User: The target is dihydrofolate reductase type 2 from Escherichia coli. How does this 74-residue minibinder sit on it?

Target: MDQHNNGVSTLVAGQFALPSHATFGLGDRVRKKSGAAWQGQVVGWYCTKLTPEGYAVESESHPGSVQIYPVAALERVA

Starting design: LKPPVRIEKGEWIVEVIGDFAHIYNKKSGLWITLPLKPSYVLQDFDEKDGFIYLYFFDTEKKEFELKALKLYPN

Computed backbone of the complex, before any changes:
């Protein structure tokens, strides 16, 4: 199935840029606001039906280890 | 001159288009995009225990690189 009528399939097929209103950019240093600690650089972007703006964060302590978090769970580190 | 790469295993598709890796789950609709260095060539991926493991070869460094993505943070 090469086409889907869902917005997700359209995004997979062609739209790979961060949104123009993105809260964080590639390379921004961020951390989790609460819960188990996670801190590092933004290395990607994701979305789901429930999470329209989310980010992939590569651990600064463990390079190569990436976790994904919605924008609301993250804050910039100065 | 990097050839397009697409690997599909079960519910998961990993596809490199230009300098971007896309990881997509056909069931949940989860779509992750990771910009890549132009020298990265996707070799394989695995899914295990809530992680996606992406295996790259870096053609500039001539080294294999692993990235492990935890998919369901809580």
């Amino acid at each position: 199935m090469d086409q889907h009528n869902n917005g997700v399939s359209t995004l997979v097929a062609g739209q790979f840029a961060l949104p123009s209103h993105a809260t964080f950019g590639l390379g921004d240093r961020v951390r989790k606001k609460s819960g188990a600690a996670w801190q590092g650089q933004v290395v990607g972007w994701y979305c789901t039906k429930l999470t329209p703006e989310g980010y992939a964060v590569e651990s600064e302590s463990h390079p190569g280890s990436v976790q994904i978090y919605p924008v609301a769970a993250l804050e910039r580190v100065a | 001159l990097k050839p397009p790469v697409r690997i599909e295993k079960g519910e998961w598709i990993v596809e490199v288009i230009g300098d971007f890796a896309h990881i997509y789950n056909k069931k949940s609709g989860l779509w992750i995009t990771l910009p890549l260095k132009p020298s990265y060539v996707l070799q394989d991926f695995d899914e295990k225990d809530g992680f996606i493991y992406l295996y790259f070869f870096d053609t500039e460094k001539k080294e294999f690189e692993l990235k492990a993505l935890k998919l369901y943070p809580n």

Model: All structures and binding effects here are computed, with no experimental test behind them. Binder strand 4 forms backbone hydrogen bonds with target W45 and C47, and strand 7 with target G64 and V66. Binder W31 lies against target L11, V12, Q15 and F16, while binder L30 and I32 cover target Y46 and I68. Each step mutates the incumbent, the best binder so far.

User: True or false: the F20I, L34F, A68L variant would outperform the start.

Model: False, it is predicted to underperform. Originally, F20 meets target F16, L34 meets target V43, and A68 bonds to the target backbone. The variant cannot be placed reliably, so its contacts offer no explanation.

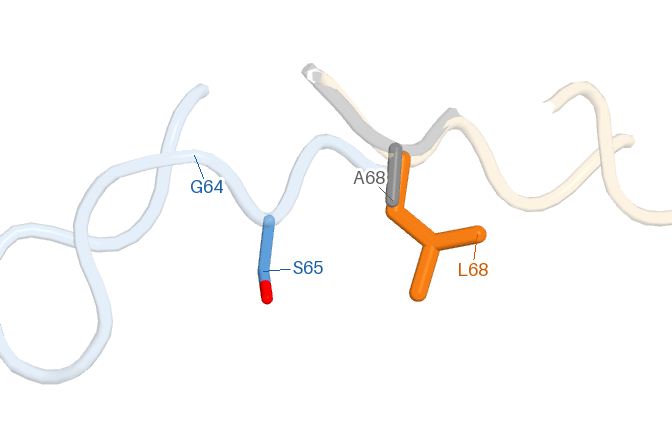
A68L near target G64 and S65, with the old side chain gray, the new one orange and target residues blue. In every panel, a dashed line is a polar contact in that particular model; the discussion ignores those that don't recur across predictions.

User: If we swap in L30Y, W31Y and I32F, does the binder hold on any differently?

Model: Yes, its predicted hold is far weaker. These strand 4 neighbors originally cover target residues including F16, Y46 and I68. No dependable arrangement emerges for the variant; extra bulk at 30 and 32 may interfere.

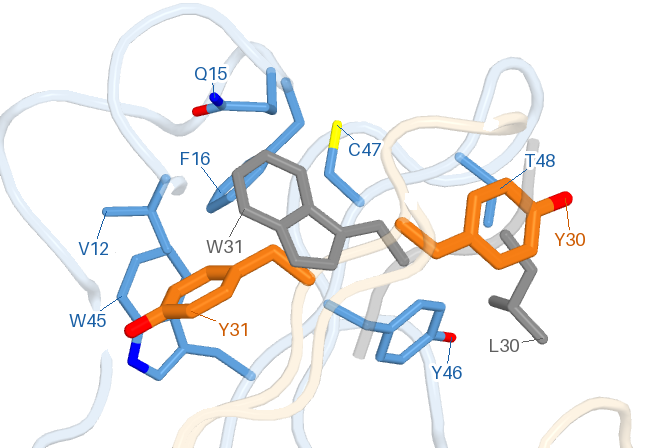
W31Y and L30Y near target F16, Y46 and T48.

User: Does Y24F weaken the interaction?

Model: No, the modeled interaction is essentially unaffected, and the start remains the incumbent. Removing the hydroxyl loses a contact with target V8, suggesting that this contact matters little or is offset elsewhere.

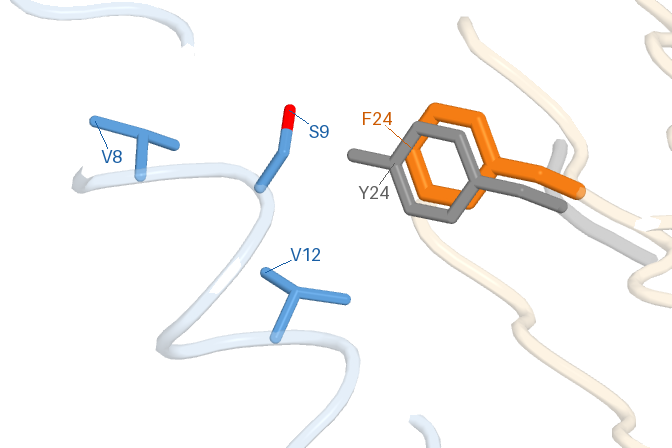
Y24F near target V8, S9 and V12.

User: Is Y24F with W31I and A68R a gain or a loss for binding?

Model: A predicted loss. I31 keeps the backbone bond to target C47 but gives up tryptophan's contacts with target L11, V12 and F16. R68 retains its backbone bonds while adding a long, charged side chain. No single mutation can be blamed.

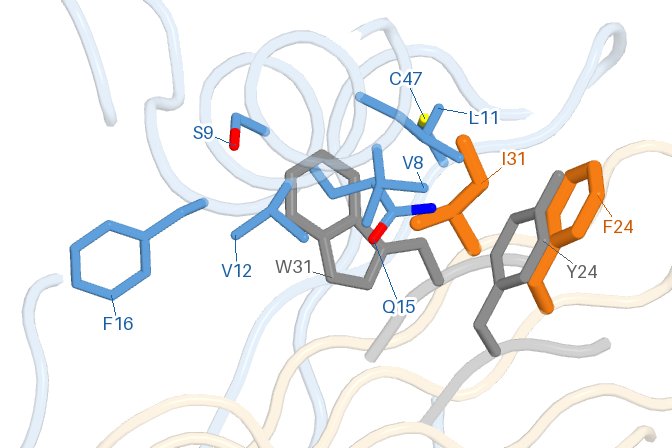
W31I and Y24F near target V12, Q15, F16 and C47.

User: Would L30T, L66Q and P73I make a stronger or a weaker candidate?

Model: Weaker, by prediction. In the incumbent, L30 and P73 both touch target I68, and L66 grazes target G64. Losing two leucines and a rigid proline could disturb that fit, but the variant's placement is too uncertain to say.

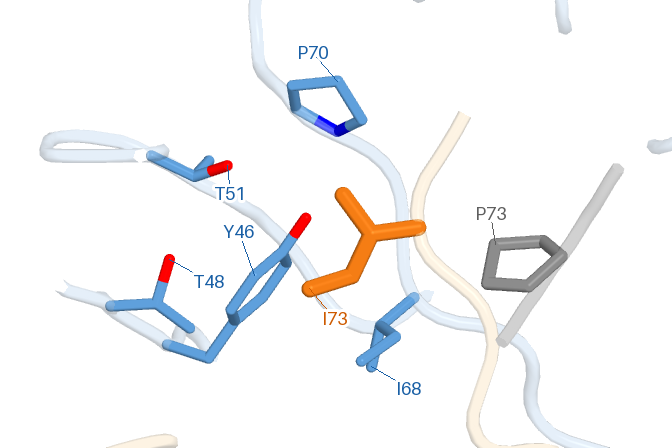
P73I near target Y46, I68 and P70, with the old binder overlaid on the new pose.

User: True or false: T33V with K70N would outperform the incumbent.

Model: True, predicted binding is far better, and this becomes the incumbent. V33 keeps the backbone bond to target W45 and now also rests against that residue. N70, like lysine, bonds to target V66 and touches Q67. Replacing threonine's hydroxyl with a methyl plausibly suits the aromatic surroundings, although the two mutations are not separated here.

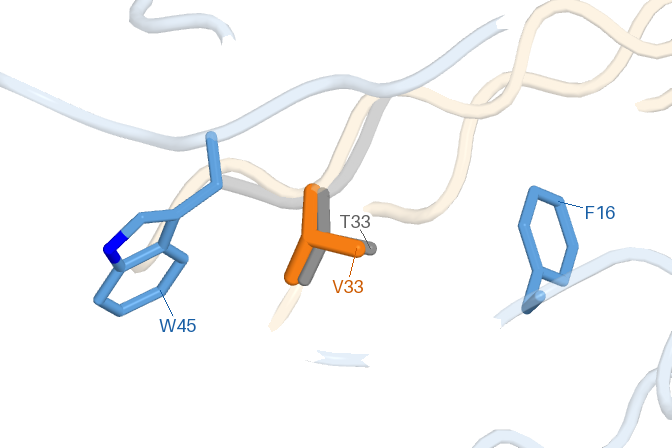
T33V beside target F16 and W45.

User: Does swapping in F20M, W31Y and L34I change the hold?

Model: Not really; the predicted hold is about the same, so the incumbent stays. The binder repositions, M20 reaches target V12, and Y31 keeps target F16 while trading V8 for Q15. Position 34 only skims the target with either side chain.

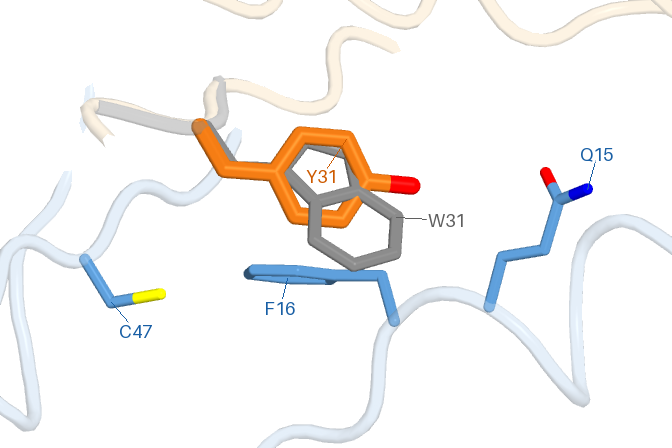
W31Y near target Q15, F16 and C47, with the old binder overlaid on the new pose.

User: Do W31T and A68K weaken the interaction?

Model: Yes, the computed interaction weakens greatly. T31 loses target V8 but still touches F16, and both positions keep their backbone bonds. Those modest changes do not explain so large a drop; lysine's length or charge at 68 may contribute.

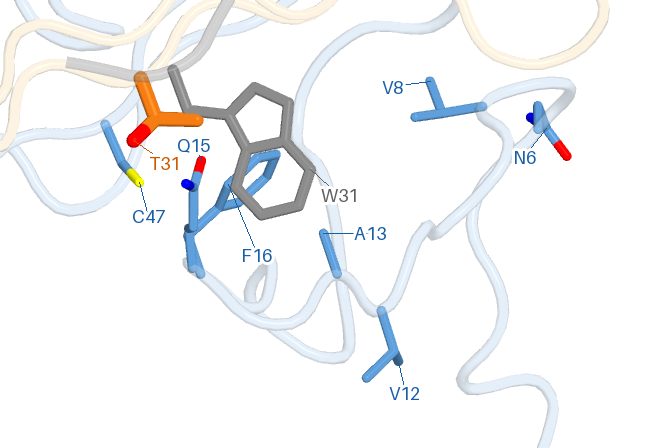
W31T near target V8, F16 and C47.

User: Is the W31S, P35I, N70K variant a gain or a loss?

Model: A predicted gain, and all three mutations carry forward. I35 adds a backbone hydrogen bond with target V43. Proline lacks an amide hydrogen, so replacing it may let the strand pairing extend. S31 gives up target V8 and F16, and the binder resettles with its F20 against target F16. K70 keeps asparagine's contacts. This step alone cannot divide the credit.

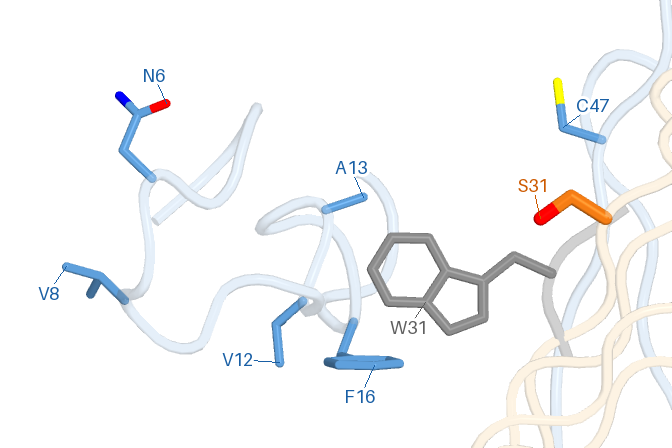
W31S near target V8, F16 and C47.

User: Would V33F make a stronger or a weaker candidate?

Model: Stronger, the predictions say, making it the incumbent. F33 keeps the backbone bond to target W45, while its side chain meets only F16, where valine touched both. Binder I35 also gains target F16. The larger aromatic ring probably helps build a hydrophobic cluster around that loop residue.

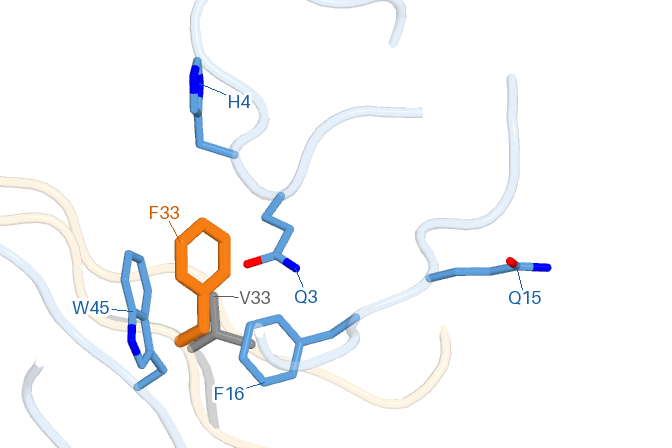
V33F near target Q15, F16 and W45.

User: True or false: H22T, Y24L and A68R together would outperform the incumbent.

Model: False, they are expected to underperform. Positions 22 and 24 previously had no stable contact; now T22 meets target L11 and L24 brushes it. R68 keeps its backbone bonds. However, binder F20 and I35 both leave target F16, which may outweigh the additions.

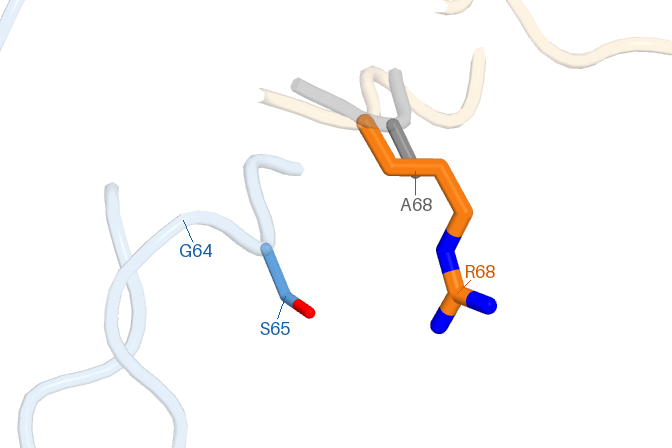
A68R beside target G64 and S65.

User: If we swap in S31W, does the binder hold on differently?

Model: Yes, it is predicted to lose some hold. Tryptophan reaches target G14 and Q15, but serine's backbone bond to target C47 disappears. The binder moves, and its F20 and F33 lose target F16. With F33 and I35 present, the large ring seems to compete for room at the target loop.

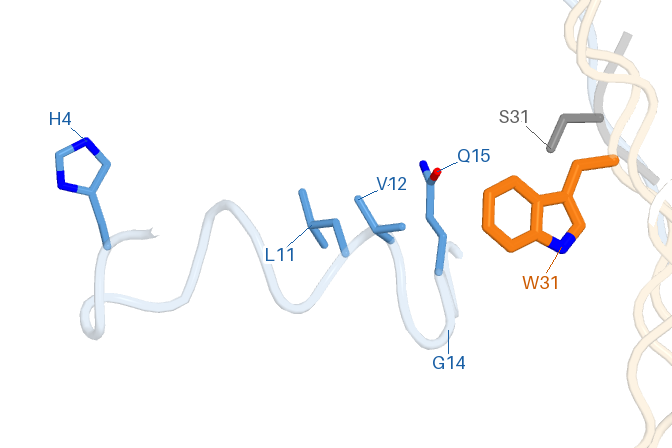
S31W near target G14 and Q15.

User: Do P4T, H22L and I35M weaken the interaction?

Model: Yes, the modeled interaction weakens. Position 4 has no lasting target contact either way, and L22 picks up target Q3. M35 keeps the backbone bond to target V43 but exchanges F16 for L26. Flexible methionine may support the cluster less well than branched isoleucine, though it is not tested alone.

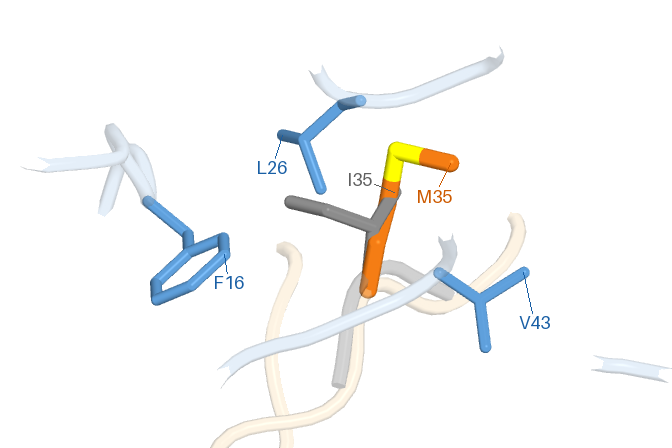
I35M near target F16, L26 and V43.

User: Is combining E15Q, I32M and L71F a gain or a loss?

Model: A loss, by prediction. The mutated positions change little: 15 stays out of the interface, 32 still covers target Y46 and I68, and 71 still grazes I68. The cost may be indirect, since binder I35 loses target F16 and binder P73 loses target Q67 and I68.

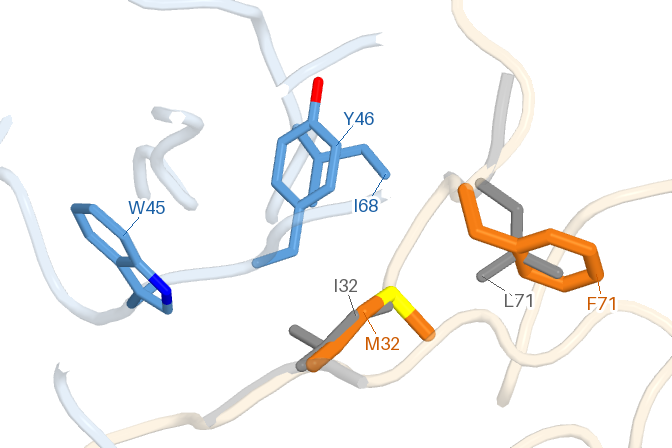
I32M and L71F near target W45, Y46 and I68.

User: Would S31W with K70N be stronger or weaker?

Model: Weaker, as modeled. N70 preserves lysine's contacts, and W31 keeps the bond to target C47 while reaching T10, L11, G14 and W45. The binder again moves, taking its F20 and F33 off target F16. That suggests disruption of the cluster matters even when the backbone bond survives.

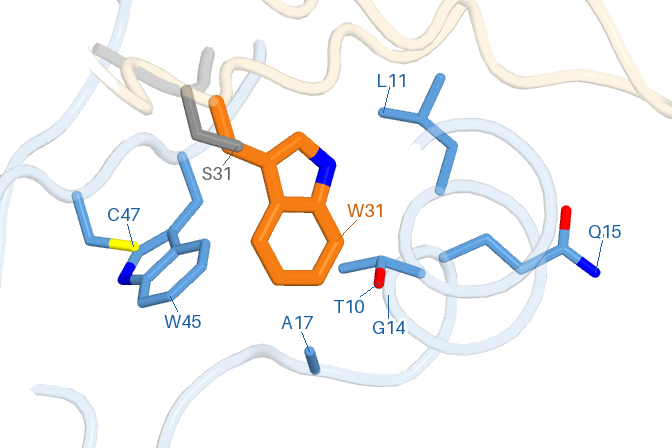
S31W near target T10, L11, G14, W45 and C47.

User: True or false: the F20M, Y24F, K70N variant would outperform the incumbent.

Model: False, it is predicted to bind less well. F20 lay along target G14, Q15 and F16, whereas M20 meets target A13 and W45 in an altered orientation. Contacts at 24 and 70 are unchanged. Binder F33 and I35 also lose target F16, so the ring at 20 may help organize the cluster.

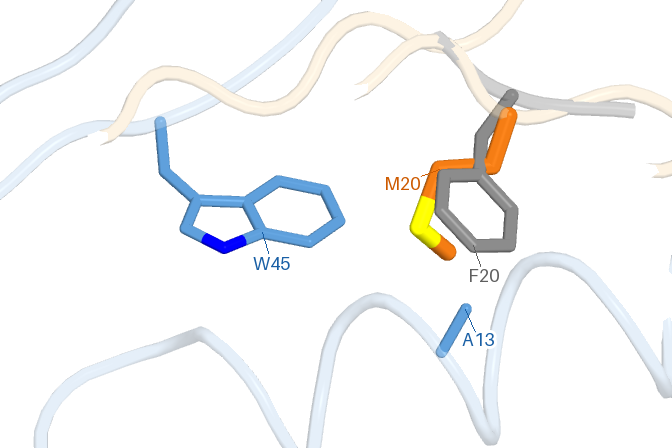
F20M near target A13 and W45, with the old binder overlaid on the new pose.

User: If we swap in F20M, L66T and A68K, does the hold change?

Model: Yes, the predicted hold loosens. M20 trades target G14, Q15 and F16 for V12 and A13, and binder I35 also loses target F16. T66 still skims target G64, and K68 keeps its backbone bonds. Either the missing ring or the added charge could contribute.

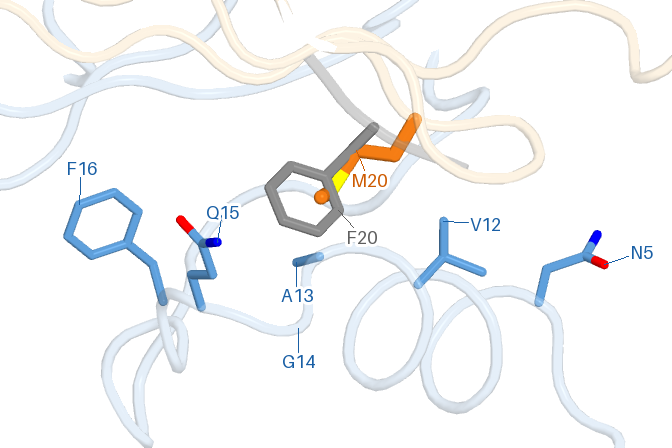
F20M near target V12, A13 and F16.

User: Which design comes out best overall?

Model: The incumbent established by V33F, predicted to bind far better than the start. Its net mutations are W31S, T33F and P35I, with position 70 back at lysine.

Final design: LKPPVRIEKGEWIVEVIGDFAHIYNKKSGLSIFLILKPSYVLQDFDEKDGFIYLYFFDTEKKEFELKALKLYPN

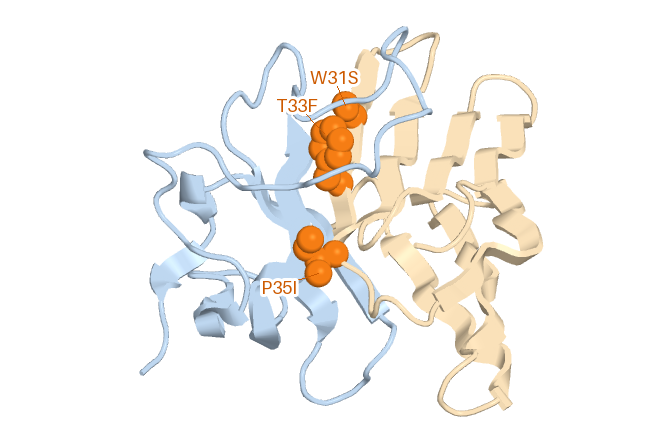
The final complex, with the target pale blue, the binder pale orange and side chains that differ from the start as orange spheres.

User: What does this target want from a binder?

Model: The predictions favor backbone pairing along two strands: binder 31, 33 and 35 with target C47, W45 and V43, and binder 68 and 70 with target G64 and V66. They also favor a hydrophobic cluster around target F16, made from phenylalanines at binder 20 and 33 and isoleucine at 35, with a small serine at 31.

Nonpolar side chains support the rest: binder I32 on target Y46 and I68, binder L69 on target V66, and binder P73 on target Q67 through Y69. Binder K67 adds a salt bridge to target E58. None of these supporting positions is varied alone, so their preferences are less certain.

The predictions argue against tryptophan at 31 once the cluster is present, and against gaining contacts near the target's N-terminus at the expense of its F16. They also lean toward alanine at binder 68: every variant with leucine, arginine or lysine there fares worse, though always alongside other mutations.